Interviewer: A histidine flanked by a proline and a tyrosine marks this site on pseudoazurin, a copper-containing electron carrier from Alphaproteobacteria. The target sequence is: MFKTVMVAAAFALTAGVTGAETIEIQMMNRGEVGAMVFEPAFVKANPGDVIRFLPTDKGHNVESIKGMLPEGVEAFKTGFDKEFELTVGEAGVYGIKCTPHYAMGMVALVQVGEPVNLADANEVKHKGKAKSRMADLIAQIE

The starting design, a 66-residue minibinder, is: MSEKARLREMLSDVATDDELEYLRRLIRRVRRTGGRNPDDAEILRLPIEYFEENGVLEVAIRYFAQ

Modelled complex:
């Protein structure tokens, strides 16, 4: 009887501090690795978390990279200079670019739980500076 | 092959069609406003630096002159 009440209270406390996290990514003209960045560029998240993209500098948008989304996730492409929230419900890797700055290296990678689509995502060919920057992000997958 | 197509080919490894089309629209807007919008000037400066770093700035200038 007393032990059952203790367990219920522990669940209530745990439920009170748990929930979807919101992880912010800034869209910037310049950052630590150079020009045209998402910062942070690599994010590890859980299913149900929200990735919030902030229009820190003008001239940027958020677009999914073809071939770098988990099965069942719809492609997305935003307008410019907008705050955008991406709820990541499906496990896997989400490859992200800024449309006009992709070859300049403006890419991000979100790992949501198990990287179930990593083999397919790793087959995508990139251009310009996105090649080295995406390789560095993929190397951070666990 | 046209001069524009040849210049586009020379940019193929360092730029996508989306990037070049975005940049063409930006250049047209800067010309129309006489460069009075400082946000447009900064957004344009970074691609210039990028093309220069990749040794293709002259190619890019000629491409957009078409």

How does it sit on the target?

Designer: Its helices meet a largely nonpolar patch around that histidine, H101, including target residues M36, P100, A103 and M104. Acidic binder side chains pair with the target's R30, K58 and K129. All structures and binding effects here are computed estimates that would need confirming by experiment. Each candidate is compared with the parent sequence, meaning the best design so far.

Interviewer: Take E19Y, L46I and E49D. Binder E19 rests against target P100 and A103 and hydrogen-bonds to the A103 backbone, L46 touches target N29 and M36, and E49 forms a salt bridge with target R30. Might this candidate bind more poorly?

Designer: Yes, far poorer binding is expected. No reliable bound arrangement emerges, so there are no new contacts to read, and the three substitutions cannot be separated.

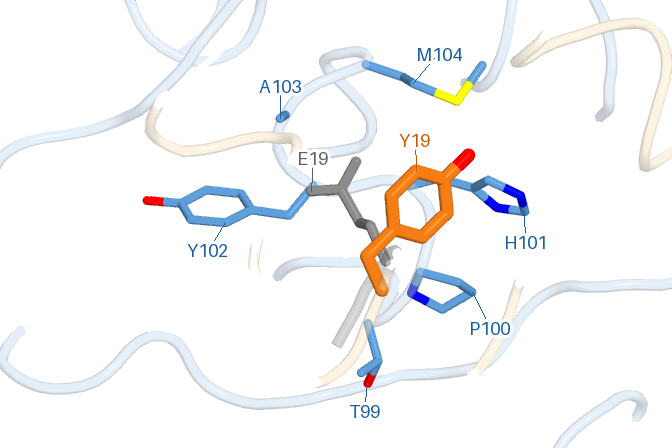
Binder E19Y is overlaid on the parent's pose near target P100 and A103, with the old side chain gray, the new one orange and target residues blue. Only one of the repeated predictions is pictured each time, with dashes for its possible hydrogen bonds; the description keeps to bonds found in a majority of the models.

Interviewer: Binder T16 grazes target Y102 and K127, I43 leans on target K58, and Y50 covers target A103 and M104 while hydrogen-bonding to the A103 backbone. Tell me whether T16D, I43W and Y50I together leave binding better or worse.

Designer: Much worse, by prediction, with no dependable placement. Isoleucine lacks tyrosine's reach and hydroxyl, which may matter, although the bulky tryptophan or the added charge could also be responsible.

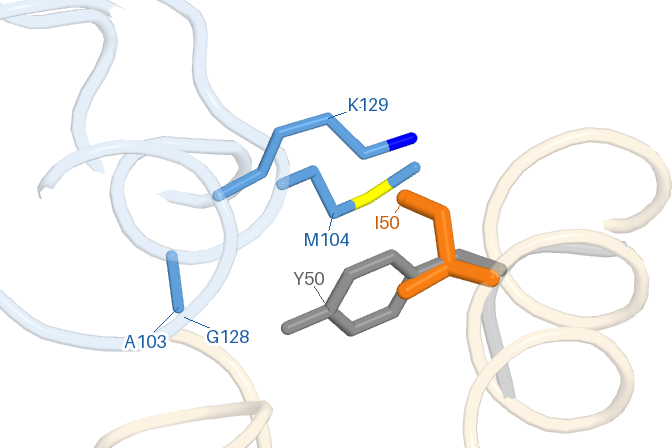
Binder Y50I is laid onto the parent's pose beside target A103 and M104.

Interviewer: Should I expect E19Y with E49N to boost binding? They replace the glutamates that meet target P100 and A103, and R30, respectively.

Designer: No, expect a steep decline, and the binder's position is uncertain. A rigid ring may not fit where a flexible glutamate reaches the target backbone, but E49N could contribute too.

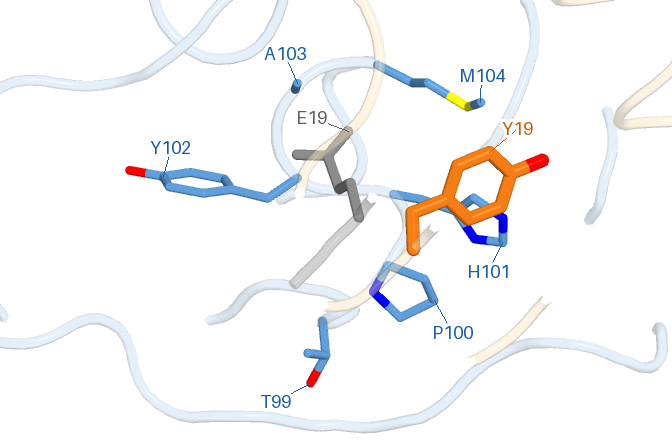
Binder E19Y appears beside target P100, H101 and A103.

Interviewer: Binder D39 lies against target K58 and forms a salt bridge with it. Is D39S worth pursuing?

Designer: No, it is predicted to bind far worse, without a convincing complex. Serine removes the carboxylate, which might serve in attracting the target's basic residues or in stabilizing the binder's own third helix.

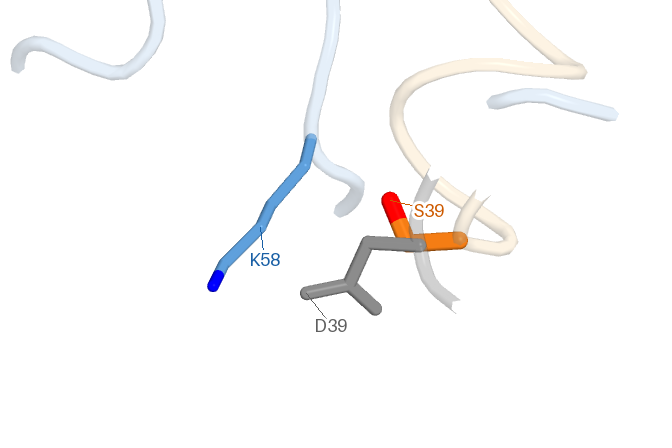
Binder D39S is superimposed on the parent's pose near target K58.

Interviewer: N37, in a binder loop, has no persistent target contact. Is N37D going to bind worse?

Designer: No, about equally in the prediction. The aspartate finds no steady partner either, probably because it is too far from the target. The starting design remains the parent sequence.

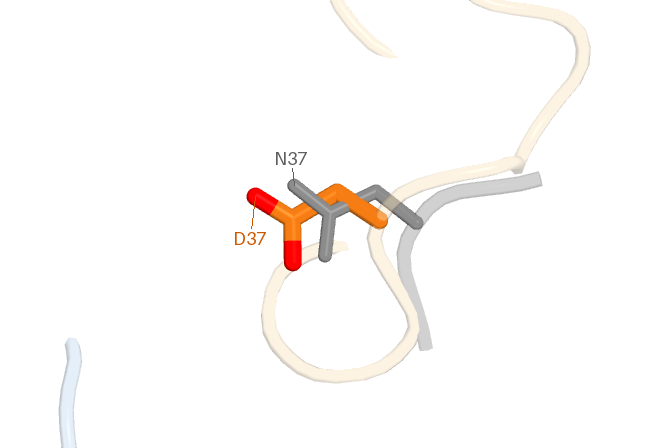
Binder N37D is shown with no target residue near enough to draw.

Interviewer: E49A replaces the third-helix glutamate paired with target R30. Might it weaken binding?

Designer: Yes, poorer binding is expected. Alanine makes no lasting contact, so losing the salt bridge plausibly costs something when nothing compensates.

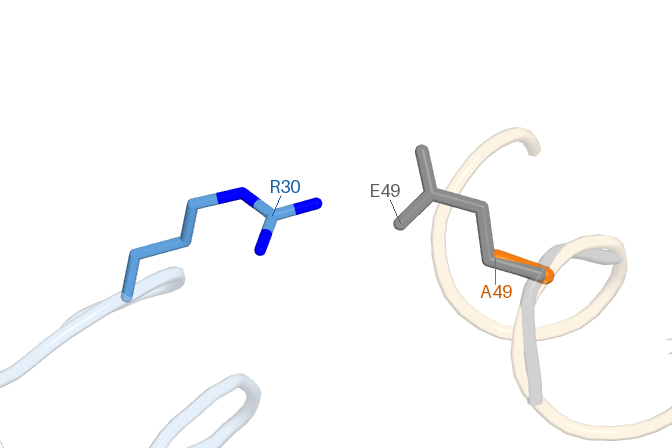
Binder E49A is shown with target R30.

Interviewer: Now combine L46Y, at the leucine touching target N29 and M36, with E49D, at the partner of target R30. Better or worse?

Designer: Better, as modelled, and both substitutions enter the parent sequence. Y46 touches target A35 as well as N29 and M36. The shorter D49 loses its salt bridge, and binder D39 no longer lies against target K58. Broader coverage by the ring may outweigh those losses, but neither substitution is isolated.

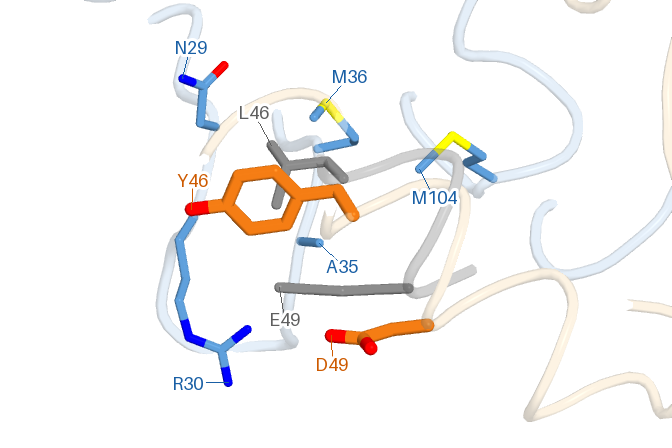
Binder L46Y and E49D appear with target N29, R30, A35 and M36.

Interviewer: In this parent, D13 shares a backbone-to-backbone hydrogen bond with target G128 and a salt bridge with target K131. Binder D18 touches target T99, and Y46 covers target N29, A35 and M36. Should I expect a boost from D13T, D18L and Y46F?

Designer: No, expect a large decline, with no trustworthy geometry. Removing two negative charges may hurt near a lysine-rich surface, though the missing tyrosine hydroxyl cannot be excluded.

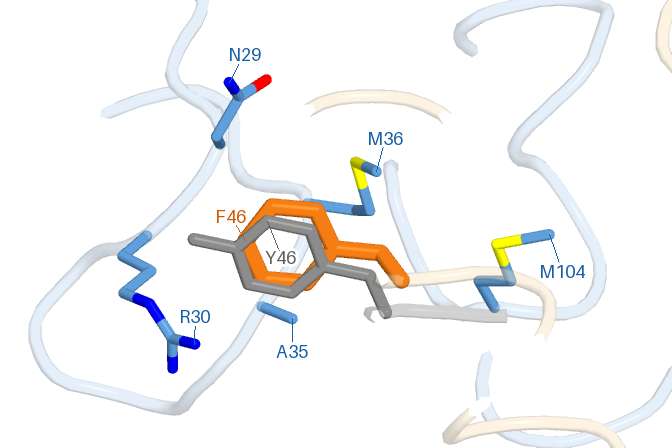
Binder Y46F is shown near target N29, A35 and M36.

Interviewer: D18T and E19Y change second-helix neighbours, one touching target T99, the other target P100 and A103. Is that candidate worth pursuing?

Designer: No, its predicted binding is far worse and its placement unresolved. Every candidate with E19Y has fared badly, suggesting a poor fit for the ring, but it has always come with other substitutions.

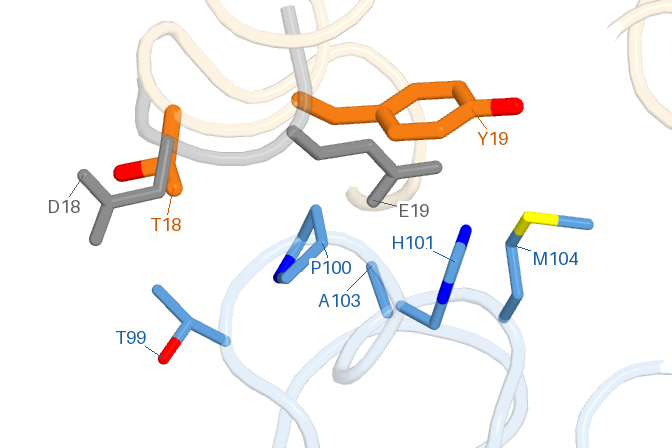
Binder E19Y and D18T appear beside target T99, P100 and A103.

Interviewer: Consider D13E, I43V and E53P. Binder D13 engages target G128 and K131, I43 now just brushes target N29, and E53 forms a salt bridge with target K129. Is this going to bind worse?

Designer: Yes, far worse by prediction, with no clear docking. Proline cannot keep that salt bridge and lacks the backbone NH a helix uses, making it a plausible culprit among the three.

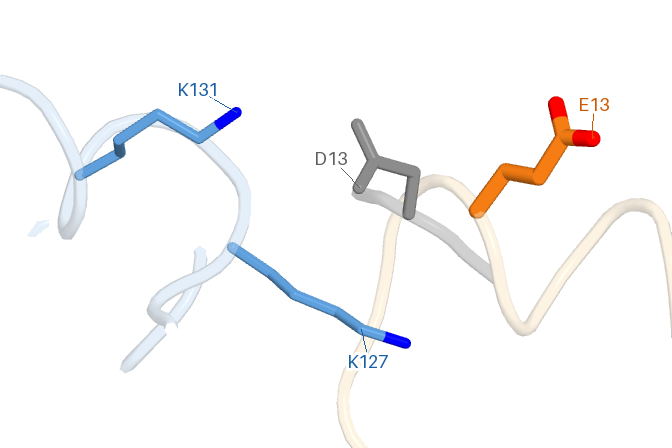
Binder D13E is shown with target K127 and K131.

Interviewer: Binder E19 and Y22 both touch target P100, E19 also meets target A103, and E53 pairs with target K129. Might E19R, Y22W and E53F bind more poorly?

Designer: Yes, much poorer binding is expected, and no arrangement is reliable. Larger side chains may crowd the target proline, while losing two acids could weaken electrostatic attraction.

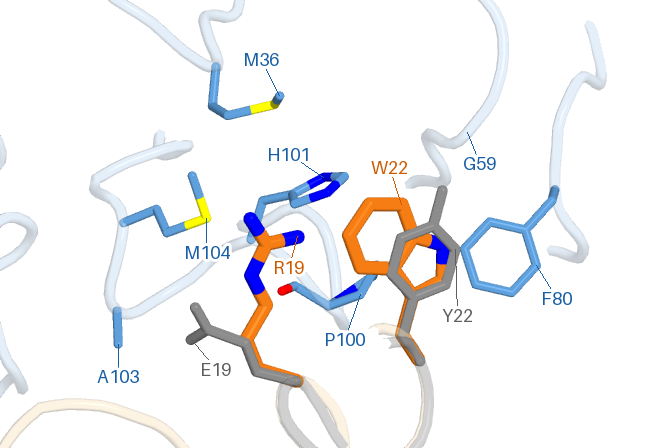
Binder E19R and Y22W are overlaid on the parent's pose near target F80, P100 and A103.

Interviewer: S12, in the binder's first helix, makes a backbone hydrogen bond to target K127. Tell me whether S12W leaves binding better or worse.

Designer: Better, according to the prediction, so W12 joins the parent sequence. The backbone bond persists, and binder D18 now lies near the like-charged target E63, which would not ordinarily help. These contacts do not explain the gain.

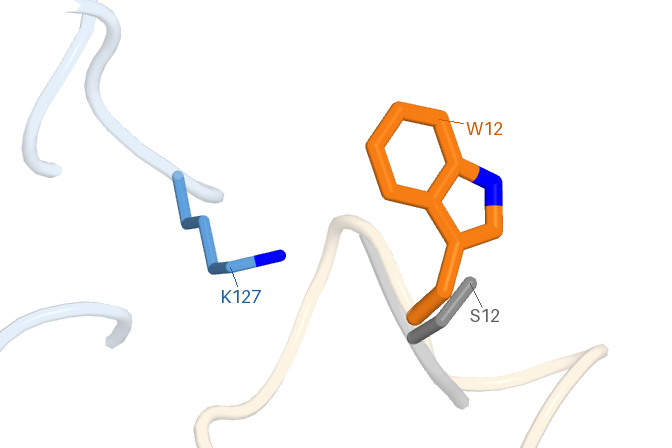
Binder S12W is shown beside target K127.

Interviewer: Should I expect D13E with E19V to boost binding? Binder D13 holds target G128 and K131, while E19 touches target P100 and hydrogen-bonds to the A103 backbone.

Designer: No, expect a sharp decline, without a credible complex. Valine's side chain cannot make that hydrogen bond, and a longer acid at position 13 may disturb the binder loop. Either could matter.

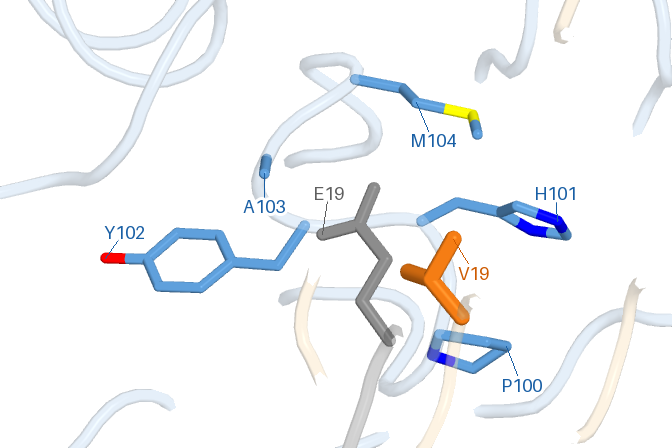
Binder E19V appears with target P100, Y102 and A103.

Interviewer: W12Y exchanges aromatics at the position with the backbone bond to target K127. Is it worth pursuing?

Designer: Not for binding, which is predicted to be about unchanged, so W12 stays. Y12 keeps the bond, as one might expect of a backbone interaction, and binder R8 comes near the similarly positive target K127.

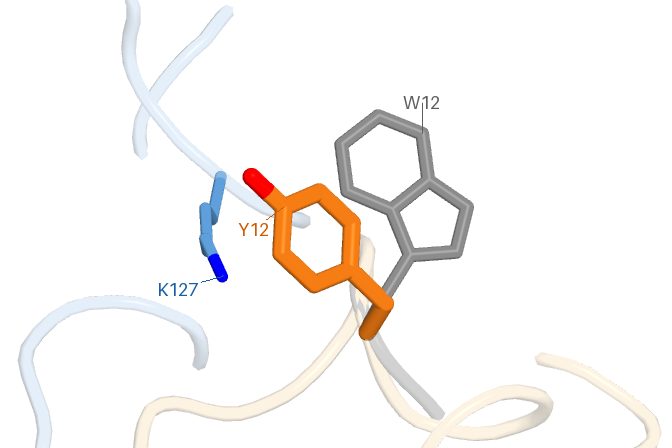
Binder W12Y is shown next to target K127.

Interviewer: In the current parent sequence, D39 has no steady target contact. Is D39S going to bind worse here?

Designer: Yes, far worse in the prediction, again with no settled placement. Direct contacts do not account for that. The aspartate may act through longer-range attraction or by supporting the binder's fold.

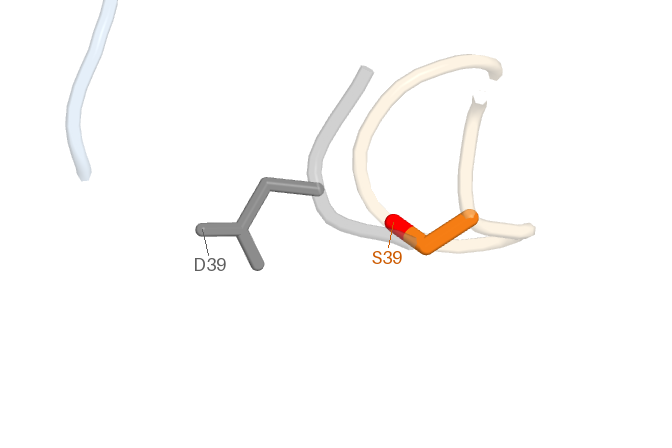
Binder D39S is laid onto the parent's pose, with no target residue close enough to draw.

Interviewer: A15, in a binder loop, lightly touches target A103 and K127. Might A15Y bind more poorly?

Designer: Yes, far poorer binding is expected, and the complex is ill-defined. The likely reading is that a space suited to a methyl group cannot take a ring.

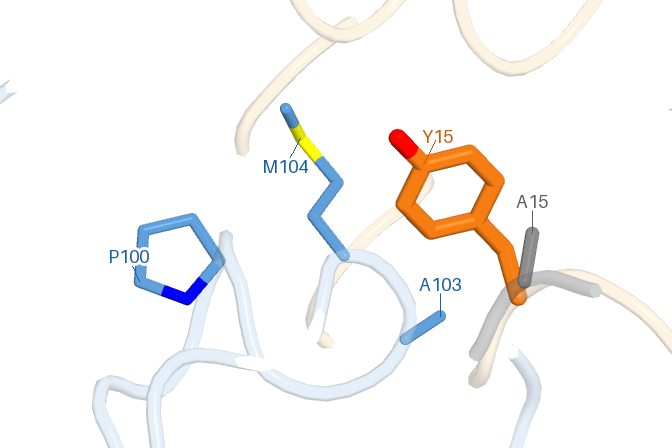
Binder A15Y appears near target P100, A103 and M104.

Interviewer: Binder V14 skims target A103 and G128, and E53 pairs with target K129. Do V14T and E53R leave binding better or worse?

Designer: Worse, as computed. T14 only grazes target A103, and R53 has no stable partner. Reversing the charge opposite a lysine is a likely cost, though V14T may share responsibility.

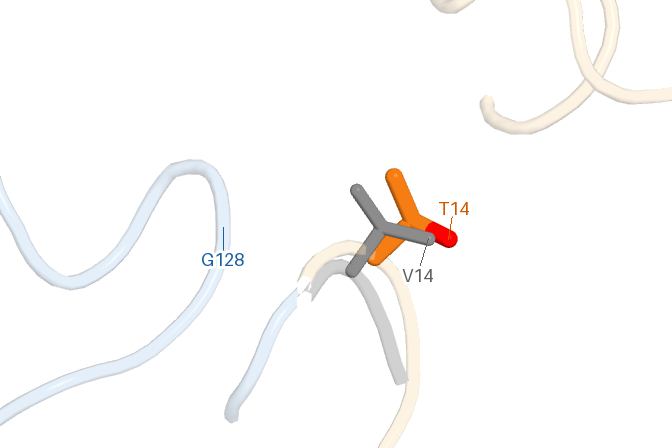
Binder V14T is shown with target G128.

Interviewer: Take W12S, Y46L and P47R. Binder W12 has its backbone bond to target K127, Y46 covers target N29, A35 and M36, and P47 rests on target M104. Should I expect a boost?

Designer: Yes, a boost is predicted, and all three are kept. R47 retains the M104 contact and adds a hydrogen bond to the target's P100 backbone, while S12 and L46 keep their predecessors' partners. Binder T16, Y22 and D39 gain contacts with target Y102, T99 and K58, respectively. Binder D13 loses its bridge to target K131, and D18 is no longer close to target E63.

Arginine can lay its long stem against methionine while donating a hydrogen bond to a carbonyl, and replacing proline may steady the helix. That is an inference, since two reversions accompany it.

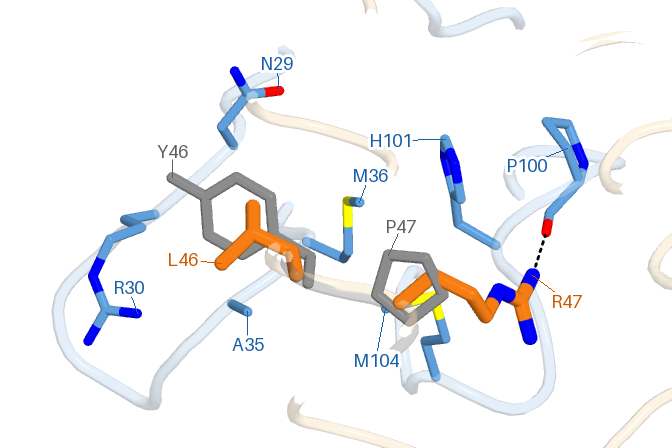
Binder Y46L and P47R appear with target N29, M36, P100 and M104.

Interviewer: Which design is best overall?

Designer: That one, with predicted binding far better than the start and a confidently modelled interface. Its only net substitutions are P47R and E49D, giving: MSEKARLREMLSDVATDDELEYLRRLIRRVRRTGGRNPDDAEILRLRIDYFEENGVLEVAIRYFAQ

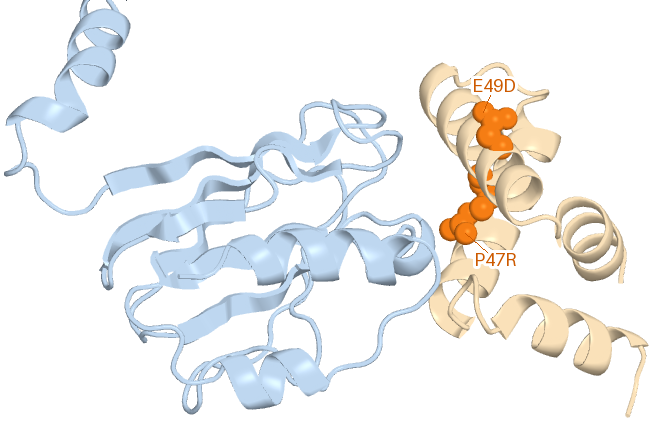
The final complex shows the target in pale blue and the binder in pale orange, with the side chains changed by P47R and E49D as orange spheres.

Interviewer: What does this target want from a binder?

Designer: The predictions favor side chains that cover its nonpolar patch while hydrogen-bonding to exposed backbone: binder E19 and Y50 at target A103, and binder R47 at target P100 and M104. Around them, the binder's aromatic Y22 meets target F80, T99 and P100, its I43 meets target M36 and H101, and leucine or tyrosine at position 46 covers target N29, A35 and M36.

At the rim, they favor keeping the backbone bonds from binder positions 12 and 13 to target K127 and G128, an acid at binder position 53 facing target K129, and binder D39 even when it has no steady partner. The bridge to target R30 appears useful but dispensable. They argue against a ring at binder position 15 or serine at 39 and, less firmly because those substitutions come in groups, against replacing binder D13, E19, Y50 or E53.